The target was a DUF2470 domain-containing protein from Actinomycetes, possibly just one domain of it: MEQEPFTPDVVEAIARHMNDDHAEDSVLIVRALGGQPEATAAVLTGLDADGVDFSVEVEGRTVPVRIPWSRRLTERSQVRVEVVRMYDEARKALGLPPREQNRSH

The starting design was a 79-residue minibinder: GAPPVPPGSPEARRLRRRLAALKRVQAFYDDRLDRIGEPREQPRGTPAERRRRERVFRYLDRQFEAVERQVEAVARRLA

The two are predicted to dock like this:
Amino acid sequence: MEQEPFTPDVVEAIARHMNDDHAEDSVLIVRALGGQPEATAAVLTGLDADGVDFSVEVEGRTVPVRIPWSRRLTERSQVRVEVVRMYDEARKALGLPPREQNRSH
Amino acid sequence: GAPPVPPGSPEARRLRRRLAALKRVQAFYDDRLDRIGEPREQPRGTPAERRRRERVFRYLDRQFEAVERQVEAVARRLA
């Protein structure tokens, strides 16, 4: 009950992967879901069972942004599911085609 | 764990090459997981087909996490 489901090492690994390989996704997420429509960069700085934290570059400033998960998480595989959900919602909110089916049209 | 290696050393160069290779393997699993693991809109197929997809997802997720552990080990050596 008092323990977080993610160890610091797991959080660091998730952050590295997201920041190294999915940084553009993070920008769309914070633009659409994080209240920063003019964000030019977003760095995932941490996460816990209740949400994810970003450091966002906007108009020459760095601002912290926190986005709650759709529900409290209990295991690592749920983070991927939630990030994909947030990315899909962000694309929809920004008027972009769905990621997997944008080429089938 | 093993201590960081000196920046610019031959060991650091070898570890960067290993890191790049590990990241390519991780990207392969990342891509496959993204394609297979989120049939939210349309859970297609028979129950047997859905169970097979779940088994494949769990396998790919285990492989992704195993590679991620290796990435982290190498990244610590380069810090």

The site was a largely helical, highly charged surface. One side held the target's Ala13, Arg16, His17, Asp20 and His22, and the other its Arg76, Arg80 and Val81. The binder met it with two helices and the loop between them. All structures and binding effects here came from computation, with nothing measured.

## Mutant 1: V56R+A75Y

V56R+A75Y had a higher predicted affinity than the starting design. On binder helix 2, Ala75 had rested against the target's Arg16. Tyr75 kept that contact and also reached far enough to hydrogen-bond with the target's Asp20, while binder Lys23 gained a salt bridge to target Asp21. Position 56 made no lasting contact as either valine or arginine, so the tyrosine was the likelier contributor, though neither swap was tested alone. Both were carried forward.

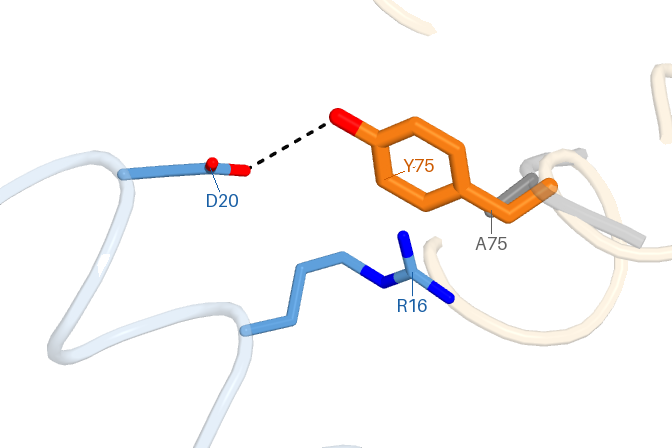
A75Y, with the old side chain in gray, the new one in orange, and the target's Arg16 and Asp20 in blue. Here and below, any dashes link polar atoms that lie close in one sampled model; a bond that most other predictions lack is treated as absent in the text.

## Mutant 2: Q26V+D30S

This pair scored below the best design so far, and no reliable pose emerged. On binder helix 1, Gln26 had only grazed the target's His17 and Asp21, whereas Asp30 had hydrogen-bonded to target His17 and His22 and paired with target Arg80. Losing that carboxylate looked costly, but the pair could not settle the blame.

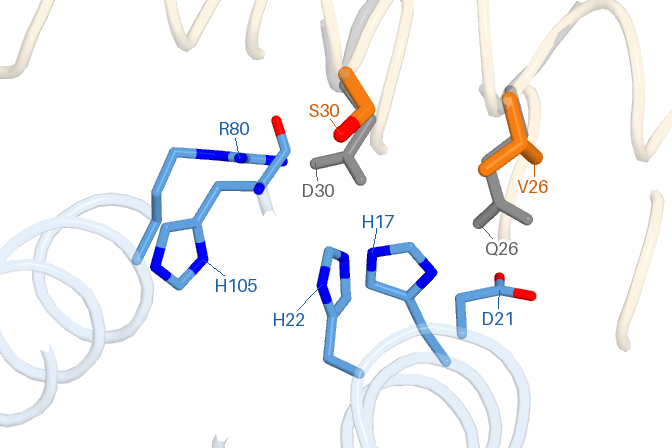
Q26V and D30S laid onto the earlier pose, near the target's His17, Asp21, His22 and Arg80.

## Mutant 3: E65F

With E65F, the modelled interaction got much weaker. Glu65, on binder helix 2, had lain against the target's Arg76 and formed a salt bridge with it. A phenyl ring can stack on arginine but cannot balance its charge, which may be why the mutant could not be placed with confidence.

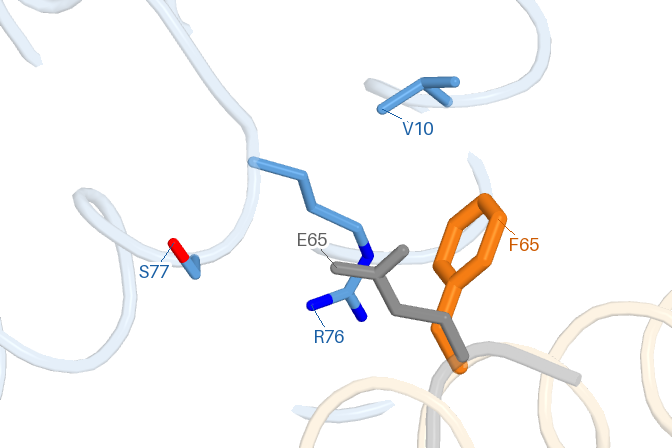
E65F beside the target's Val10, Arg76 and Ser77.

## Mutant 4: E72F

E72F lowered predicted affinity. Binder Glu72, on helix 2, had touched the target's Ala13 and paired with its Arg16, at the price of sitting near the like-charged target Glu12. Phe72 lay against target Asp9, Glu12 and Ala13 instead, and binder Asp30 and Asp34 picked up contacts with the target's C-terminal tail. Apparently these gains and the relief from repulsion did not repay the lost salt bridge.

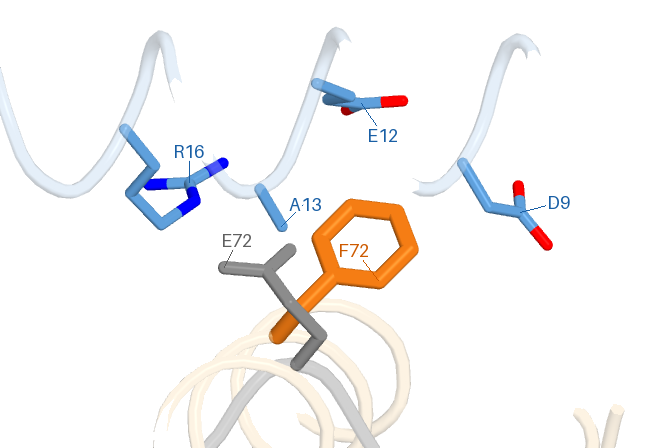
E72F among the target's Asp9, Glu12, Ala13 and Arg16.

## Mutant 5: L33M

L33M scored far below the best design so far. Leu33, on binder helix 1, had pressed against the target's Arg80, whose side chain offers a nonpolar stretch as well as a charge. Methionine is similarly hydrophobic but unbranched and more flexible, and it gave no trustworthy pose. Leucine's shape seemed to matter.

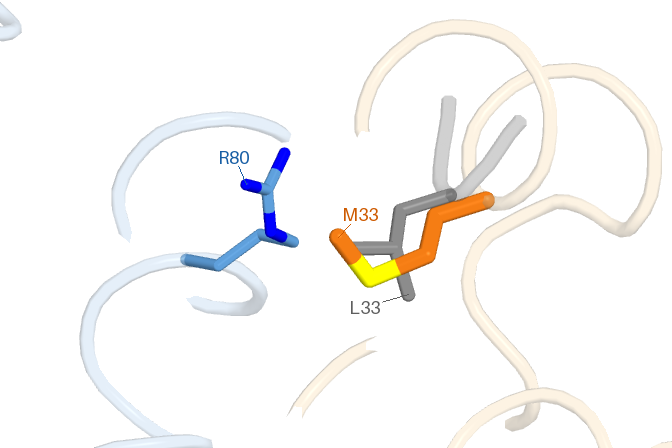
L33M laid onto the earlier pose, next to the target's Arg80.

## Mutant 6: K23L

Predicted affinity fell sharply with K23L. From binder helix 1, Lys23 had formed salt bridges with both Asp20 and Asp21 of the target. Leucine offered those acids neither charge nor hydrogen bonds, a plausible reason why the binding pose became uncertain.

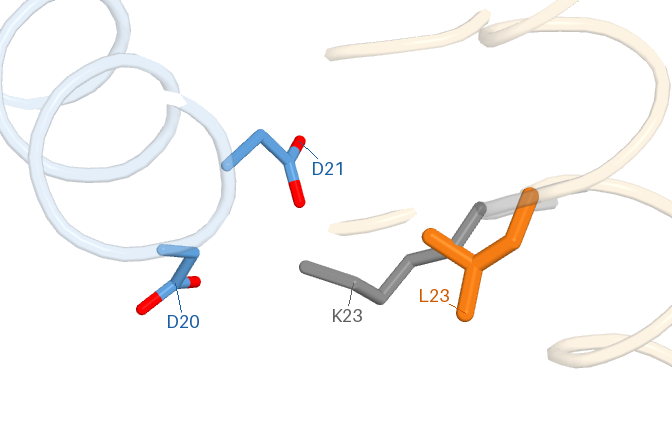
K23L facing the target's Asp20 and Asp21.

## Mutant 7: D30S

D30S on its own made the modelled interaction far weaker, again without a dependable pose. Short, neutral serine presumably could not replace the binder's Asp30 in linking the target's His17, His22 and Arg80. This swap was therefore enough to account for the loss in mutant 2, although why that pair suffered less was unclear.

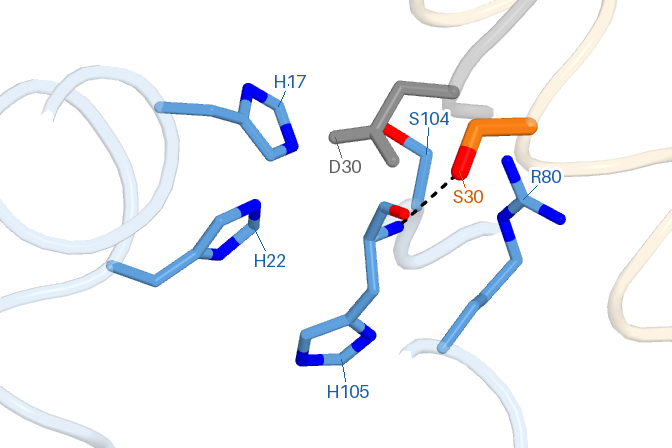
D30S with the target's His17, His22, Arg80, Ser104 and His105.

## Mutant 8: D61E

D61E scored far above the best design so far and was kept. On binder helix 2, Asp61 had sat against the target's Ser77, which Glu61 only brushed, so the local contact did not explain the gain. Elsewhere, binder Arg40 formed a salt bridge with target Glu75, binder Glu41 met target Val81, and binder Asp30 settled against target His17. Binder Lys23 lost its bridge to target Asp21. The extra methylene may have helped indirectly, by letting the binder's loop seat better.

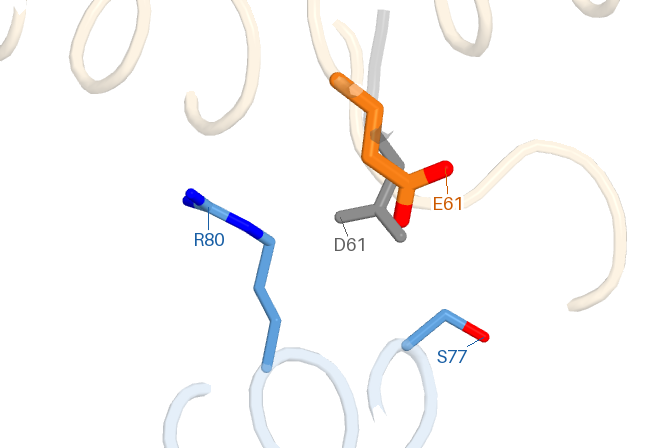
D61E near the target's Ser77 and Arg80.

## Mutant 9: F57E+E68L

Together, F57E+E68L gave a much lower predicted affinity. Both positions were on binder helix 2. Phe57 had made only glancing contact with the target's Arg80, while Glu68 had touched target Ala13 and paired with target Arg76. The mutant had no convincing pose. Removing that salt bridge was one possible cause, and replacing an aromatic side chain with an acid was another.

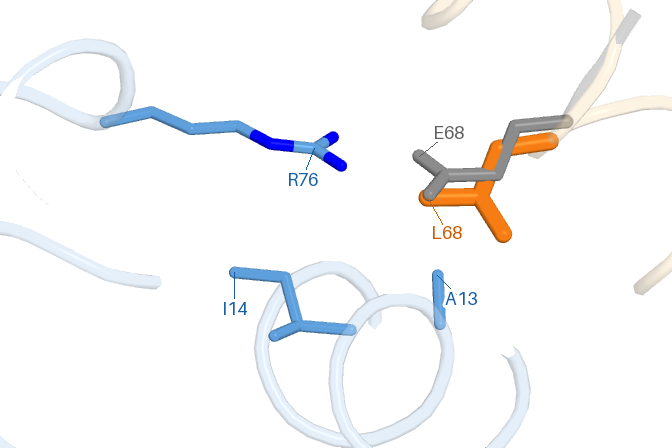
E68L laid onto the earlier pose, by the target's Ala13, Ile14 and Arg76.

## Mutant 10: L33A

The modelled interaction became much weaker with L33A, and the pose was unresolved. Alanine was probably too short to cover the target's Arg80 as binder Leu33 had. Taken with the methionine result, this suggested that the spot needed both the bulk and the shape of leucine.

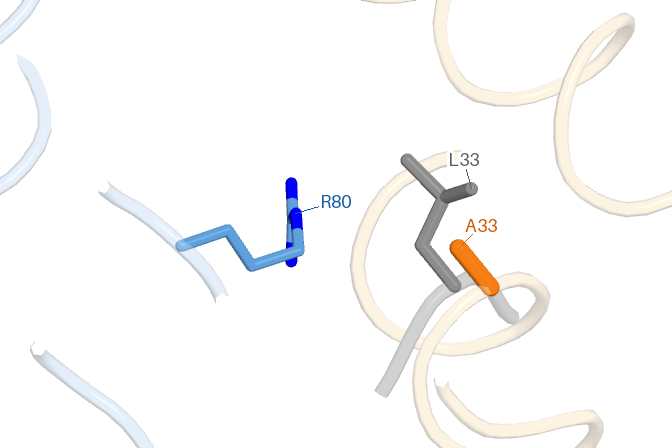
L33A laid onto the earlier pose, opposite the target's Arg80.

## Mutant 11: Q26R

Q26R raised predicted affinity by a large margin. Where binder Gln26 had skimmed the target's His17 and Asp21, Arg26 lay against His17 and formed salt bridges with both Asp20 and Asp21. A long side chain with a positive tip suited a histidine next to two acids, and this evidently outweighed the loss of the hydrogen bond from binder Asp30 to target His17. Arg26 joined the best design so far.

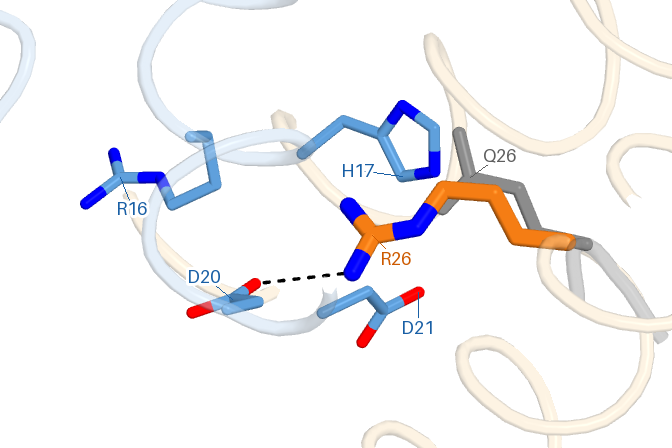
Q26R with the target's Arg16, His17, Asp20 and Asp21.

## Mutant 12: R26Q+E61I

R26Q+E61I scored well below the best design so far, a large drop. Returning to glutamine at binder position 26 gave up the bridges to the target's Asp20 and Asp21. Binder Ile61 made closer contact than glutamate had, touching target Ser77 and Arg80, but the pose shifted and binder Arg40 lost its links to target Glu75 and Ser77. Undoing Q26R probably explained much of the drop, leaving isoleucine's share unknown.

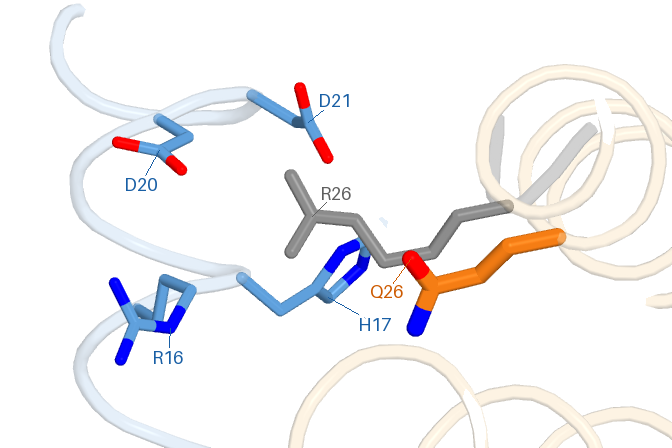
R26Q by the target's Arg16, His17, Asp20 and Asp21.

## Mutant 13: E72K

E72K left predicted affinity far lower. Binder Lys72 found a salt bridge with the target's Asp9 and still touched target Arg16, but could no longer pair with it. Binder Glu68 switched from target Arg76 to Arg16, and binder Arg26 ended up near Arg16's like charge. As with phenylalanine, removing the acid that served Arg16 seemed to cost more than the new contacts returned.

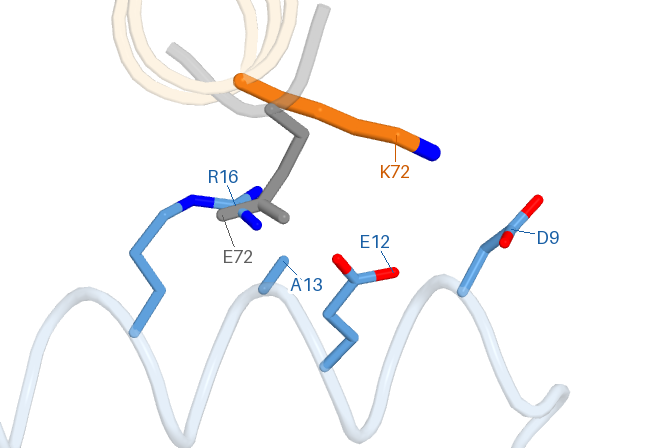
E72K among the target's Asp9, Glu12, Ala13 and Arg16.

## Mutant 14: E38A

With E38A, the modelled interaction got weaker. Glu38, in the binder's loop, had leaned on the target's Val81, which alanine hardly reached. Since valine has no charge, the glutamate's methylene groups were probably providing useful packing.

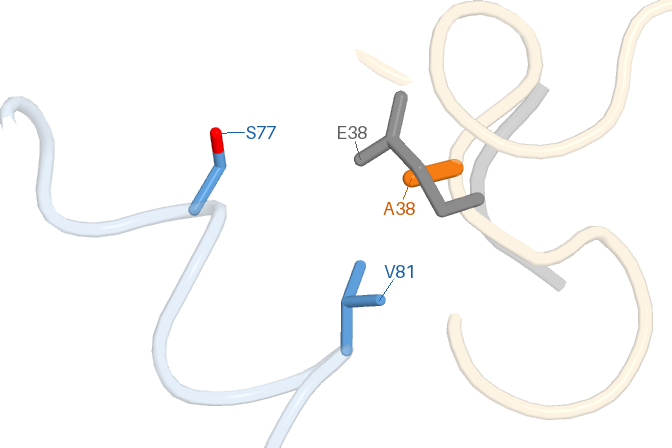
E38A near the target's Ser77 and Val81.

## Mutant 15: E38Y

E38Y scored below the best design so far. Despite its size, binder Tyr38 held no persistent contact with the target, and the packing against target Val81 was gone. A flexible side chain of moderate length seemed to fit here better than either a methyl group or a large ring.

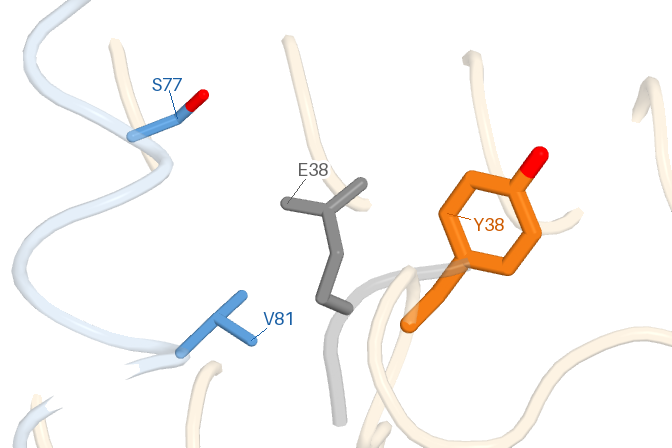
E38Y near the target's Ser77 and Val81.

## Mutant 16: E61S

Predicted affinity was lower for E61S. Binder Ser61 lost glutamate's light touch on the target's Ser77, and binder Glu65, one helical turn away, lost its salt bridge to target Arg76. Both serine and aspartate had now trailed glutamate, consistent with its length supporting neighbouring contacts indirectly.

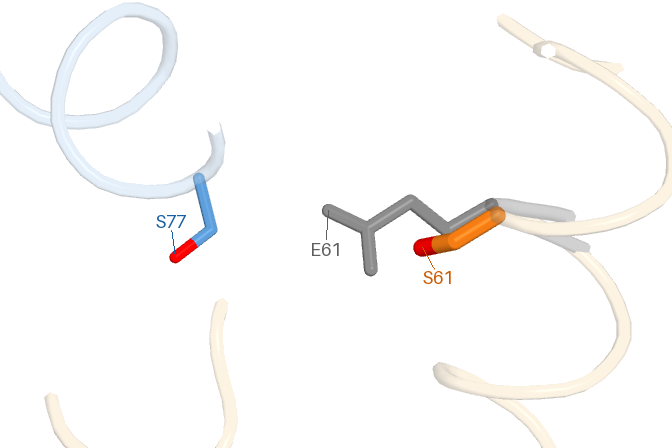
E61S opposite the target's Ser77.

## Mutant 17: Q42R

Q42R left predicted affinity about the same and was not kept. Neither side chain at this binder loop position engaged the target steadily. Binder Asp34 gained a salt bridge to target Arg99, and the hydrogen bond to target Ser77 passed from binder Arg40 to Glu61, with no evident net benefit.

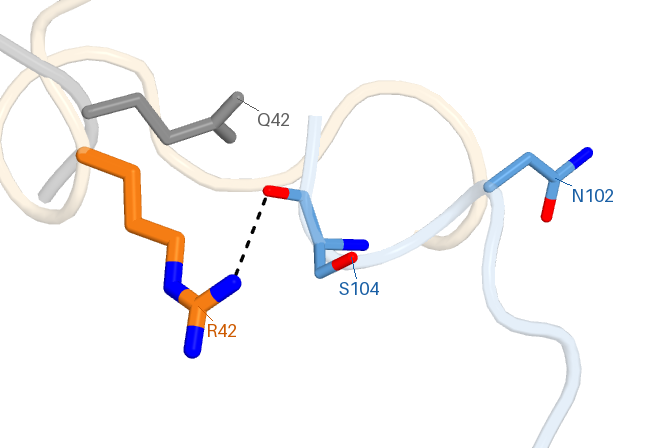
Q42R with the target's Asn102 and Ser104.

## Mutant 18: R26F+Y75R

R26F+Y75R greatly weakened the modelled interaction, leaving no credible pose. Binder Arg26 had bridged the target's Asp20 and Asp21, and binder Tyr75 had rested on target Arg16 while hydrogen-bonding to Asp20. Phenylalanine could not pair with the acids, and arginine at 75 would have brought positive charge toward Arg16. Either swap could have been responsible.

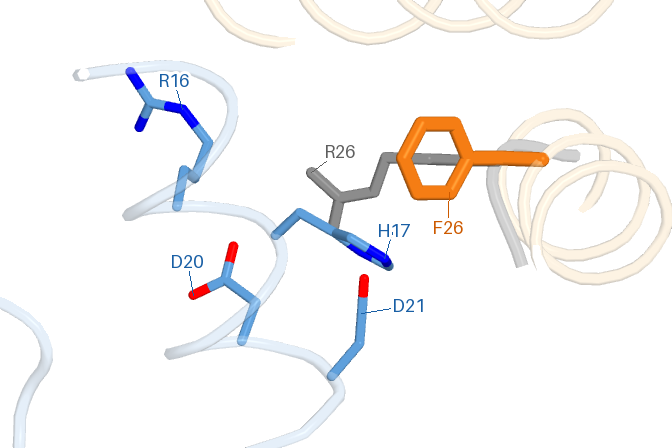
R26F with the target's Arg16, His17, Asp20 and Asp21.

## Mutant 19: D30F+G37L

D30F+G37L scored far below the best design so far. Binder Phe30 spread over the target's His17, Met18, His22, Arg80 and Val84, but gave up aspartate's hydrogen bond to His22 and salt bridge to Arg80. Binder Glu61 gained a bridge to Arg80, while binder Asp34 lost its own, and binder Glu38 and Arg40 let go of target Val81 and Glu75. Position 37 had no stable target contact before or after, but replacing its glycine may have strained the binder's loop, so the blame could not be assigned.

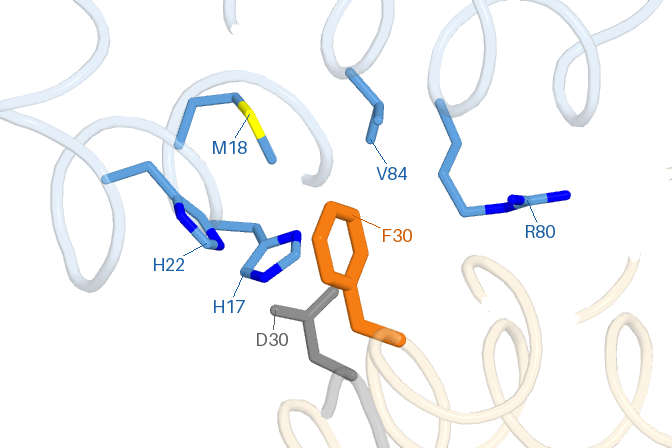
D30F among the target's His17, Met18, His22, Arg80 and Val84.

## What the predictions favored

The best design overall was mutant 11, carrying Q26R+V56R+D61E+A75Y. It had a confidently modelled interface and a far higher predicted affinity than the start.

Its sequence was: GAPPVPPGSPEARRLRRRLAALKRVRAFYDDRLDRIGEPREQPRGTPAERRRRERRFRYLERQFEAVERQVEAVYRRLA

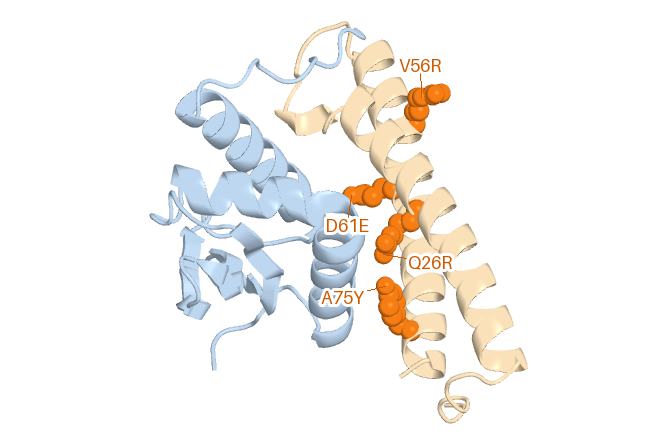
The final complex, with the target in pale blue, the binder in pale orange, and side chains that differ from the start as orange spheres.

Above all, the predictions favored matching the target's charges. Its Asp20 and Asp21 called for long basic side chains, the binder's Lys23 and Arg26. Its arginines called for acids: binder Asp30 and Asp34 at Arg80, Glu65 and Glu68 at Arg76, and Glu72 at Arg16. Binder Asp34 was never swapped, and Glu68 only as part of a pair.

Packing had to fit closely, with binder Leu33 on target Arg80 and Glu38 on target Val81. Binder Phe64, on target His17, went untested. Tyrosine at binder position 75 appeared to suit the target's Arg16 and Asp20, and glutamate was preferred at position 61 despite little direct contact.

The swaps to avoid, by these predictions, were those that replaced a salt-bridging residue with a neutral or oppositely charged one, even when new contacts appeared, and those that shrank or reshaped the binder's side chains at 33 and 38.